The target is a DUF934 domain-containing protein.

Target sequence: MSVIVTDKGFAADDWPGAIASLEALEDGAEAVDLTNTDDPARLGNRLEQLGLIRIAFPSFSDGRGFTLAKRLRRMGYRGRLRAHGPLIADQYAMARRSGFDEVEIPDDLAARQPEDQWLFRADWQNHDYQSQLKR

Starting minibinder sequence: DSLKEMLKRYLRKMDNKDEAEKLYILDGAINEFEKYLEKELESEEDDEELDEDFELFFKVIYKKKKIIDKLR

Predicted structure:
Amino acid sequence: MSVIVTDKGFAADDWPGAIASLEALEDGAEAVDLTNTDDPARLGNRLEQLGLIRIAFPSFSDGRGFTLAKRLRRMGYRGRLRAHGPLIADQYAMARRSGFDEVEIPDDLAARQPEDQWLFRADWQNHDYQSQLKR
Amino acid sequence: DSLKEMLKRYLRKMDNKDEAEKLYILDGAINEFEKYLEKELESEEDDEELDEDFELFFKVIYKKKKIIDKLR
């Protein structure tokens, strides 16, 4: 159904449990789905307990998800942070810089943007030498 | 200098350019926007301008993607 993108390329989703919406989040939950408009203050003390926060990107062009990632890291969230939606490879470097650990994209998008396009952005982010050559 | 003004400059640079030249110009824009955004990300406060600046950045990326799709 979807592909996880990290600095190492494509992988299957290895999160073992359910990911609940903020509205359905119960005590002891380890993962939450946020919309790009959810207020992260609503997580309260749960922020320290969560192992995964997944932020939905309803459209390619909405910048609020990256801002939300920055806010979560500034609030002290240390777990996995995932962008989920129709992102493309050229966004990957800035997703990482905003605080995301990984990006989840649908299978049909992964087929159209193969792994090497994403690894180029991951490698570019980690090696300024490559960014200088592209200028 | 704002990202809106940078975008305007890059759009003007693409006037009367072929698709390969436009891709080169857009890659330069992406690099410059990333440097600007890296500075904004280091600010202490969330900023609604940051949301808008990311959207401008995504607009540049999408324009590049549309050109690549045409050349396939």

All structures and binding outcomes here are computational predictions, not measurements.

## Variant 1: S43G, L50S

Modelling S43G with L50S suggests much poorer binding than the starting design, which remains the parent sequence. In binder helix 2, S43 forms a backbone hydrogen bond with target R74, whereas glycine only grazes target K70 and R74. In helix 3, L50 rests against target T67, which the smaller serine hardly reaches. Lost packing or a more flexible backbone could be responsible.

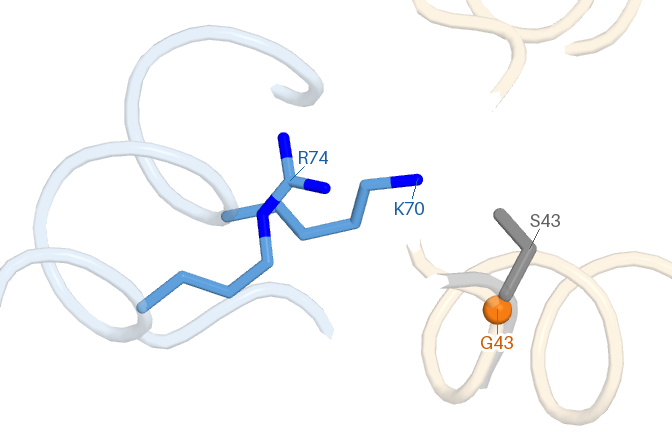
S43G near target K70 and R74, with the old side chain in gray, the new residue in orange and target residues in blue. In every panel, a dashed line is a polar contact in that particular model; the text follows the consensus of the predictions, so the two can differ.

## Variant 2: E34V, Y62M

In this binder, E34V with Y62M reduces predicted binding. Valine in helix 2 keeps the glutamate's contact with target M94 and adds target A93 and R97, while methionine in helix 3 meets target F60 as the tyrosine does. However, the binder shifts, separating its L41, L50 and D51 from target R97, T67 and R64, respectively. Those losses may outweigh the local gains.

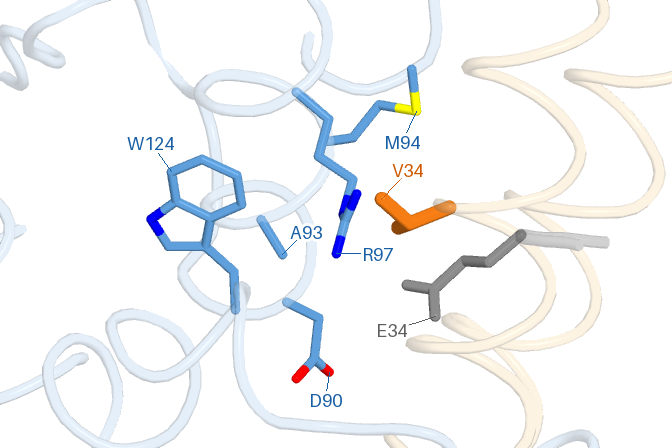
E34V with target A93, M94 and R97.

## Variant 3: F54I, I61Y

With F54I and I61Y, predicted binding weakens. Binder F54, in helix 3, lies against target G63, F66 and M94, and isoleucine no longer reaches the methionine. Two turns along, tyrosine gains a hydrogen bond to the backbone of target D90 but gives up I61's contact with target I88. The new bond may be too little compensation for the lost hydrophobic packing.

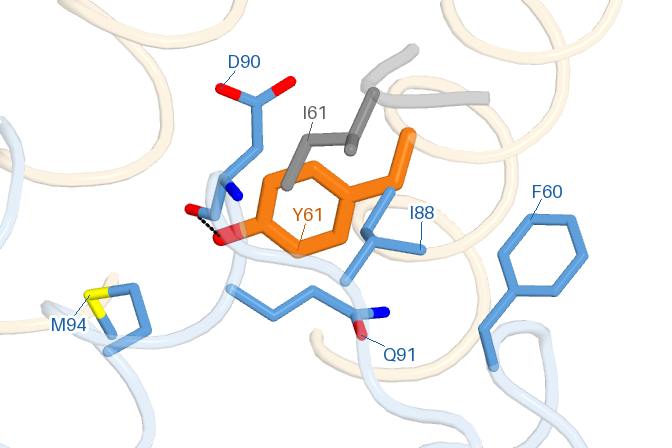
I61Y with target I88, D90 and Q91.

## Variant 4: E44D, F58K

E44D with F58K is predicted to be strongly detrimental to binding relative to the parent sequence. Binder F58, in helix 3, spans target F60 through G63, along with F66 and Q91. Lysine retains only target F60 and S61, and the binder changes position, losing the hydrogen bond from its D51 to target T67. E44D removes just a faint contact between the binder's loop and target R74, so a poorly accommodated charge at position 58 seems the likelier cause.

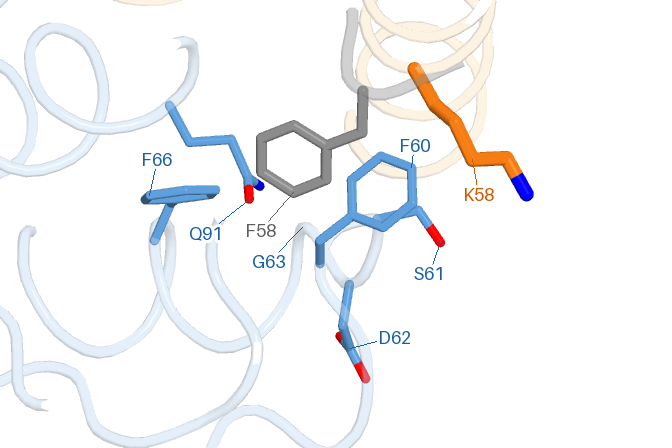
F58K with target F60, S61, F66 and Q91.

## Variant 5: F54W, F58I

With F54W and F58I, the binder is expected to hold the target less firmly. Tryptophan preserves the packing of binder F54 and adds hydrogen bonds to target T67 and the G63 backbone. Isoleucine at 58 reaches only target F60 and S61, and the binder moves, drawing its D51 away from target T67. Either the bulkier ring or the branched isoleucine could be unsettling the fit.

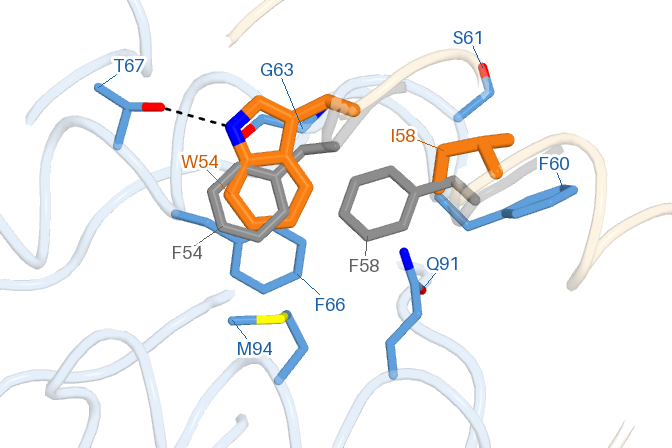
F54W and F58I with target F60, S61, G63, F66 and T67.

## Variant 6: E38S, L41F

The prediction for E38S with L41F is a large loss in affinity. In helix 2, serine replaces E38's salt bridge to target R97 with a hydrogen bond. Phenylalanine keeps L41's contacts with target K70, R97 and S98 and also reaches target M94. The missing charge pair may matter, or the ring may fit less comfortably than leucine despite touching more of the target.

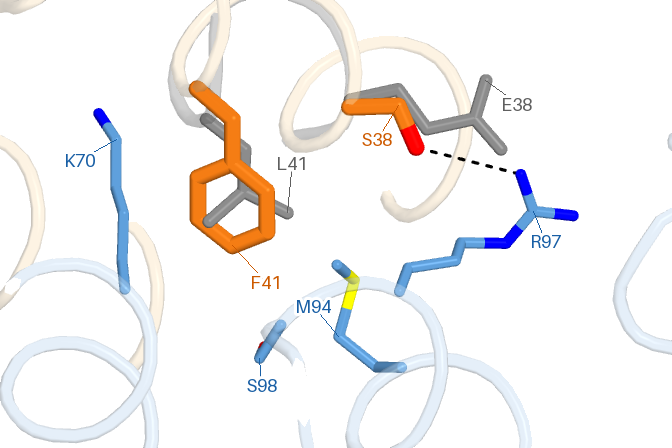
L41F and E38S with target K70, M94, R97 and S98.

## Variant 7: F58N, R72Q

Modelling F58N with R72Q suggests better binding, and this variant becomes the parent sequence. Asparagine trades the phenylalanine's broad packing for hydrogen bonds to the backbone of target F60 and S61 and to target Q91. Its small, neutral amide can both donate and accept hydrogen bonds, which plausibly suits this target loop better than phenylalanine, lysine or isoleucine. Binder position 72 has no lasting target contact before or after, so F58N is the likelier contributor, although it is not tested alone.

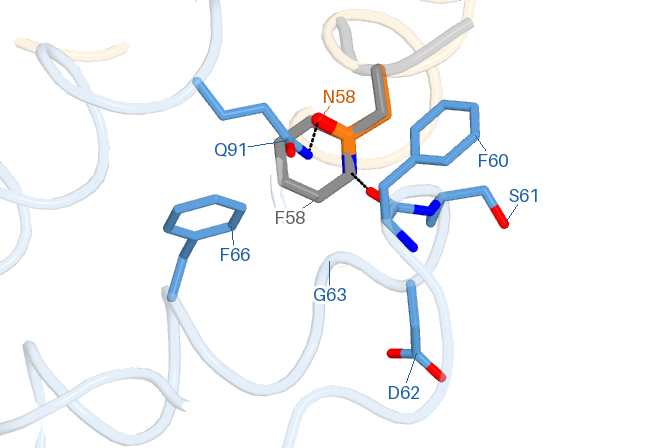
F58N with target F60, S61 and Q91.

## Variant 8: D47K, F54L, Y62F

In this binder, D47K, F54L and Y62F together sharply reduce predicted binding. All lie in helix 3. Lysine largely loses D47's contact with target T67, and leucine, unlike F54, falls short of target M94. Position 62 still meets target F60 without its hydroxyl. Thinner packing at 54 may combine with an unfavorable positive charge near the target's K70, R71 and R74.

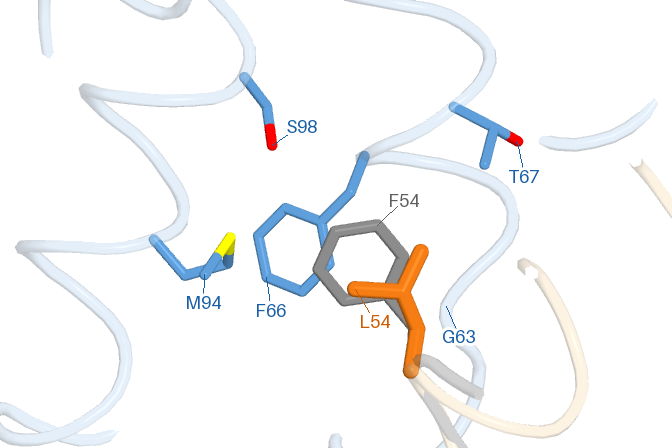
F54L with target G63, F66 and M94.

## Variant 9: F54I, F57R

With F54I and F57R, predicted binding weakens greatly. In the parent sequence, both helix 3 phenylalanines lean on target M94. The variant cannot be placed reliably on the target, so there are no new contacts to interpret. Removing both rings and introducing a charge may disrupt the hydrophobic center of the interface.

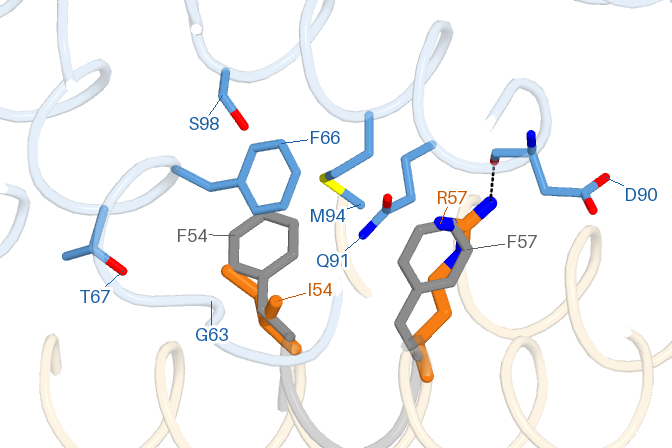
F54I and F57R with target G63, F66 and M94.

## Variant 10: D47Y, F54A

Relative to the parent sequence, D47Y with F54A is computed to be detrimental to binding. Tyrosine keeps the aspartate's contact with target T67 and extends to target R71. Alanine touches only target G63, giving up F66 and M94. The added contact at the edge apparently cannot make up for the missing ring at the center.

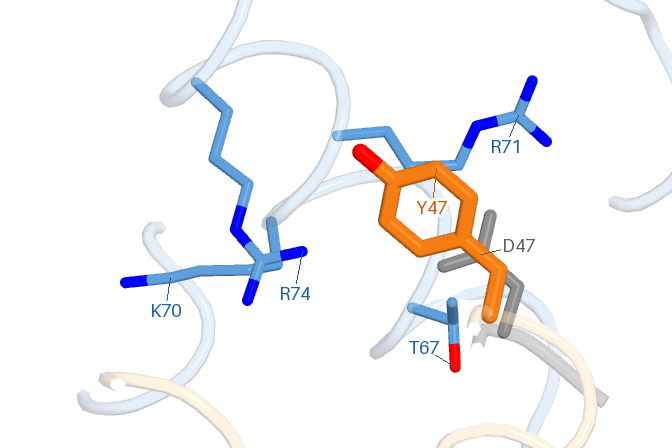
D47Y with target T67 and R71.

## Variant 11: D47Y, L50E

With D47Y and L50E, the modelled binder grips the target less firmly. Here the tyrosine leaves target T67 for R71. Binder L50 lies against target T67 and K70, whereas glutamate keeps only K70 and forms a salt bridge with it. Exposed salt bridges compete with water, so this one may not repay the packing that both positions give up.

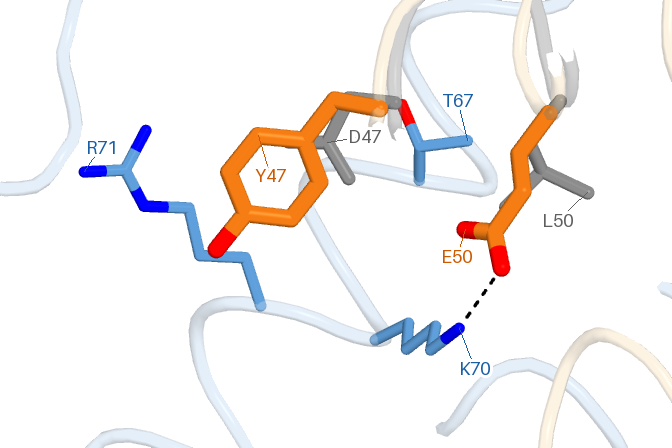
D47Y and L50E with target T67, K70 and R71.

## Variant 12: L41E, K64R

For L41E with K64R, the expected result is a large drop in affinity. Glutamate forms a salt bridge with target K70 but abandons the leucine's contacts with target R97 and S98. In helix 3, arginine preserves the lysine's salt bridge to target D90. Position 41 is the likelier problem, since it no longer spans the target's K70 and R97 regions.

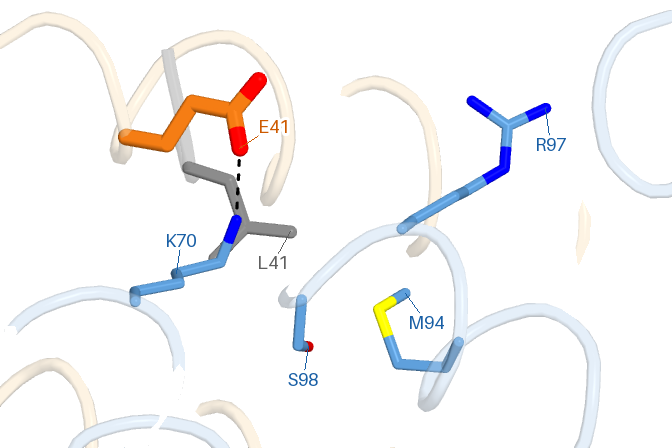
L41E with target K70, R97 and S98.

## Variant 13: D51T, I61A, K65M

Modelling D51T, I61A and K65M suggests better binding, and all three helix 3 mutations join the parent sequence. Threonine keeps the aspartate's hydrogen bond to target T67 and its contact with target R64, and adds target G63. Alanine retains target I88 but loses D90 and Q91, while methionine sits against that same I88 in place of lysine. An uncharged side chain may suit this hydrophobic spot, and the small alanine may make room for binder I30, which now reaches target D90. No single mutation can be credited.

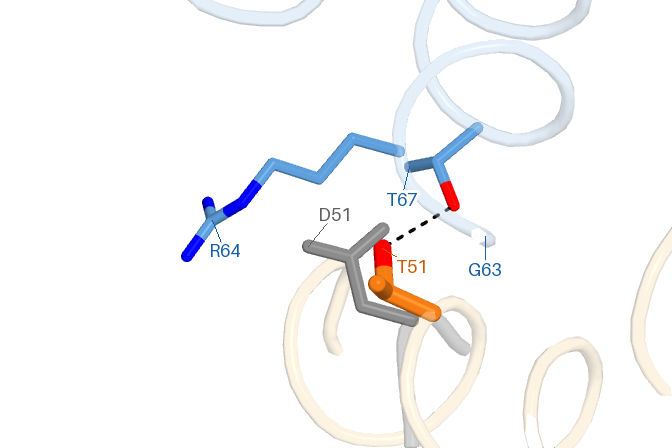
D51T with target G63, R64 and T67.

## Variant 14: L41N, F54L

In this binder, L41N with F54L greatly reduces predicted binding. Asparagine hydrogen bonds to target K70 but, like glutamate, loses the leucine's reach to target R97 and S98. Leucine at 54 touches target F66 and M94 just as the parent's phenylalanine does, though perhaps less snugly. A polar side chain again appears to be a poor substitute at 41, but F54L may share the blame.

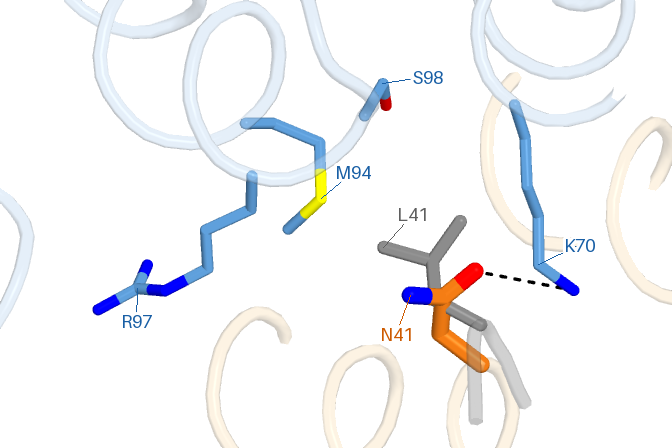
L41N with target K70, R97 and S98.

## Variant 15: E44S, K64R

With E44S and K64R, predicted binding improves, giving a new parent sequence. Loop position 44 stays marginal, with serine brushing target K70 as well as R74. Arginine, like lysine, pairs with target D90 while lying near the like-charged target R121. These local contacts do not explain the gain. Small adjustments elsewhere may contribute, as binder D27, I30 and A61 now meet target F120, R121 and D90, respectively.

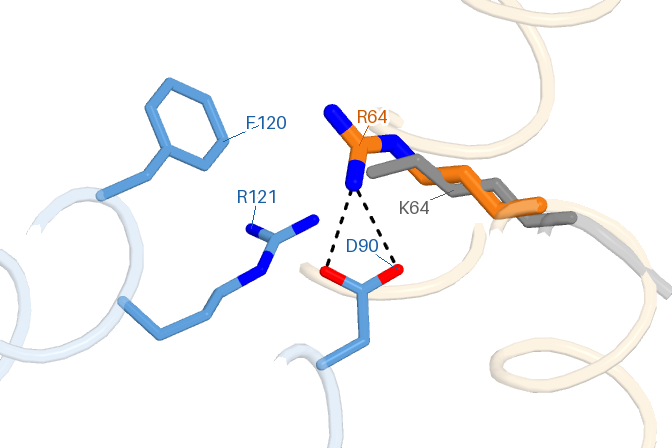
K64R with target D90, F120 and R121.

## Variant 16: D27A, L41I, F57Q

D27A, L41I and F57Q are together predicted to be detrimental relative to the parent sequence. In helix 2, alanine touches target Y129 but loses D27's salt bridge to target R121 and its contact with target F120. Isoleucine at 41 loses target S98. Binder F57 rests on target Q91 and M94, whereas glutamine only skims M94. Losing the charge pair, the aromatic packing or both could account for the decline.

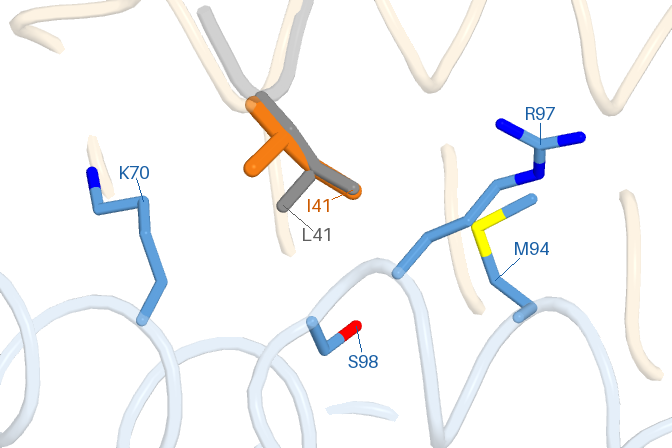
L41I with target K70, R97 and S98.

## Variant 17: K35R, L41I

With K35R and L41I, the binder is predicted to hold the target about as firmly, and the parent sequence is kept. In helix 2, arginine loses the lysine's contact with target Y129. Isoleucine again loses target S98, but still spans target K70 and R97 and keeps the backbone hydrogen bond to target R74. This conservative replacement seems tolerated, pointing to D27A or F57Q as the source of the loss in variant 16.

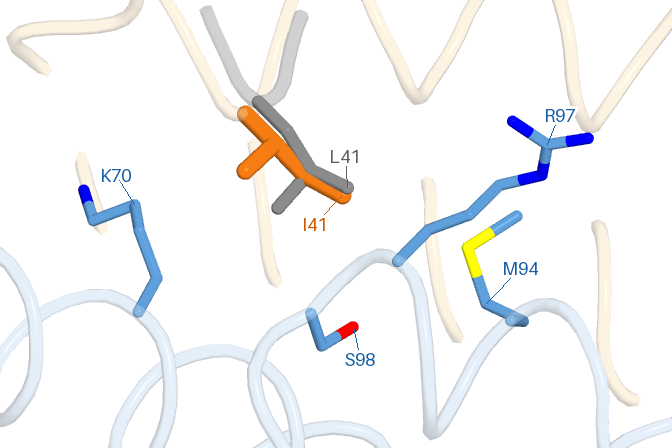
L41I with target K70, M94, R97 and S98.

## Final design

The best design is variant 15, which carries E44S, D51T, F58N, I61A, K64R, M65 in place of K65, and R72Q. It is predicted to bind far better than the starting design, with a confidently modelled interface.

Final sequence: DSLKEMLKRYLRKMDNKDEAEKLYILDGAINEFEKYLEKELESSEDDEELTEDFELFNKVAYKRMKIIDKLQ

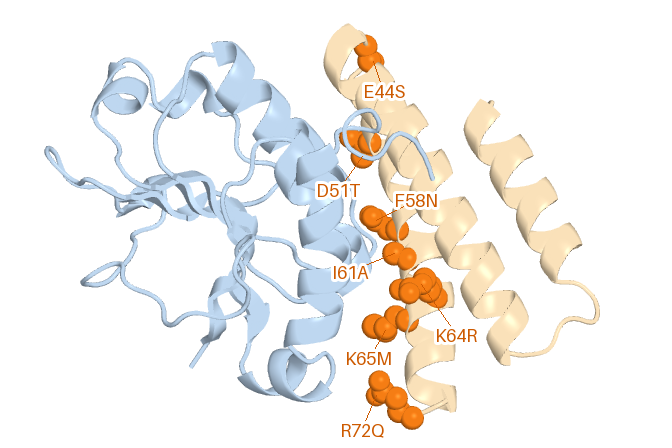
The final complex, with the target in pale blue, the binder in pale orange and side chains that differ from the start as orange spheres.

## What this target wants from a binder

The predictions favor a hydrophobic center, with binder L37, F54 and F57 gathered around target M94 and F54 also meeting target F66. Every variant that replaces F54, with a smaller or a larger residue, fares worse, though always alongside other mutations. Binder position 41 is best served by leucine or isoleucine spanning target K70 and R97. Variants with glutamate, asparagine or phenylalanine there fare much worse.

Around that center, the predictions favor compact polar side chains: asparagine at binder position 58 for target Q91 and the backbone of F60 and S61, and threonine at 51 for target T67. Near target I88, the preferred combination is a small residue at binder position 61 and a nonpolar one at 65. Salt bridges line the rim, joining binder D27 to target R121, binder E38 to target R97, binder D47 to target K70 and R71, and binder R64 to target D90.

The predictions argue against positive charges at binder positions 47, 57 and 58, and against removing the rim's charge pairs. They also disfavor trading nonpolar packing at binder positions 41, 50 and 57 for polar side chains, even when a new hydrogen bond or salt bridge results.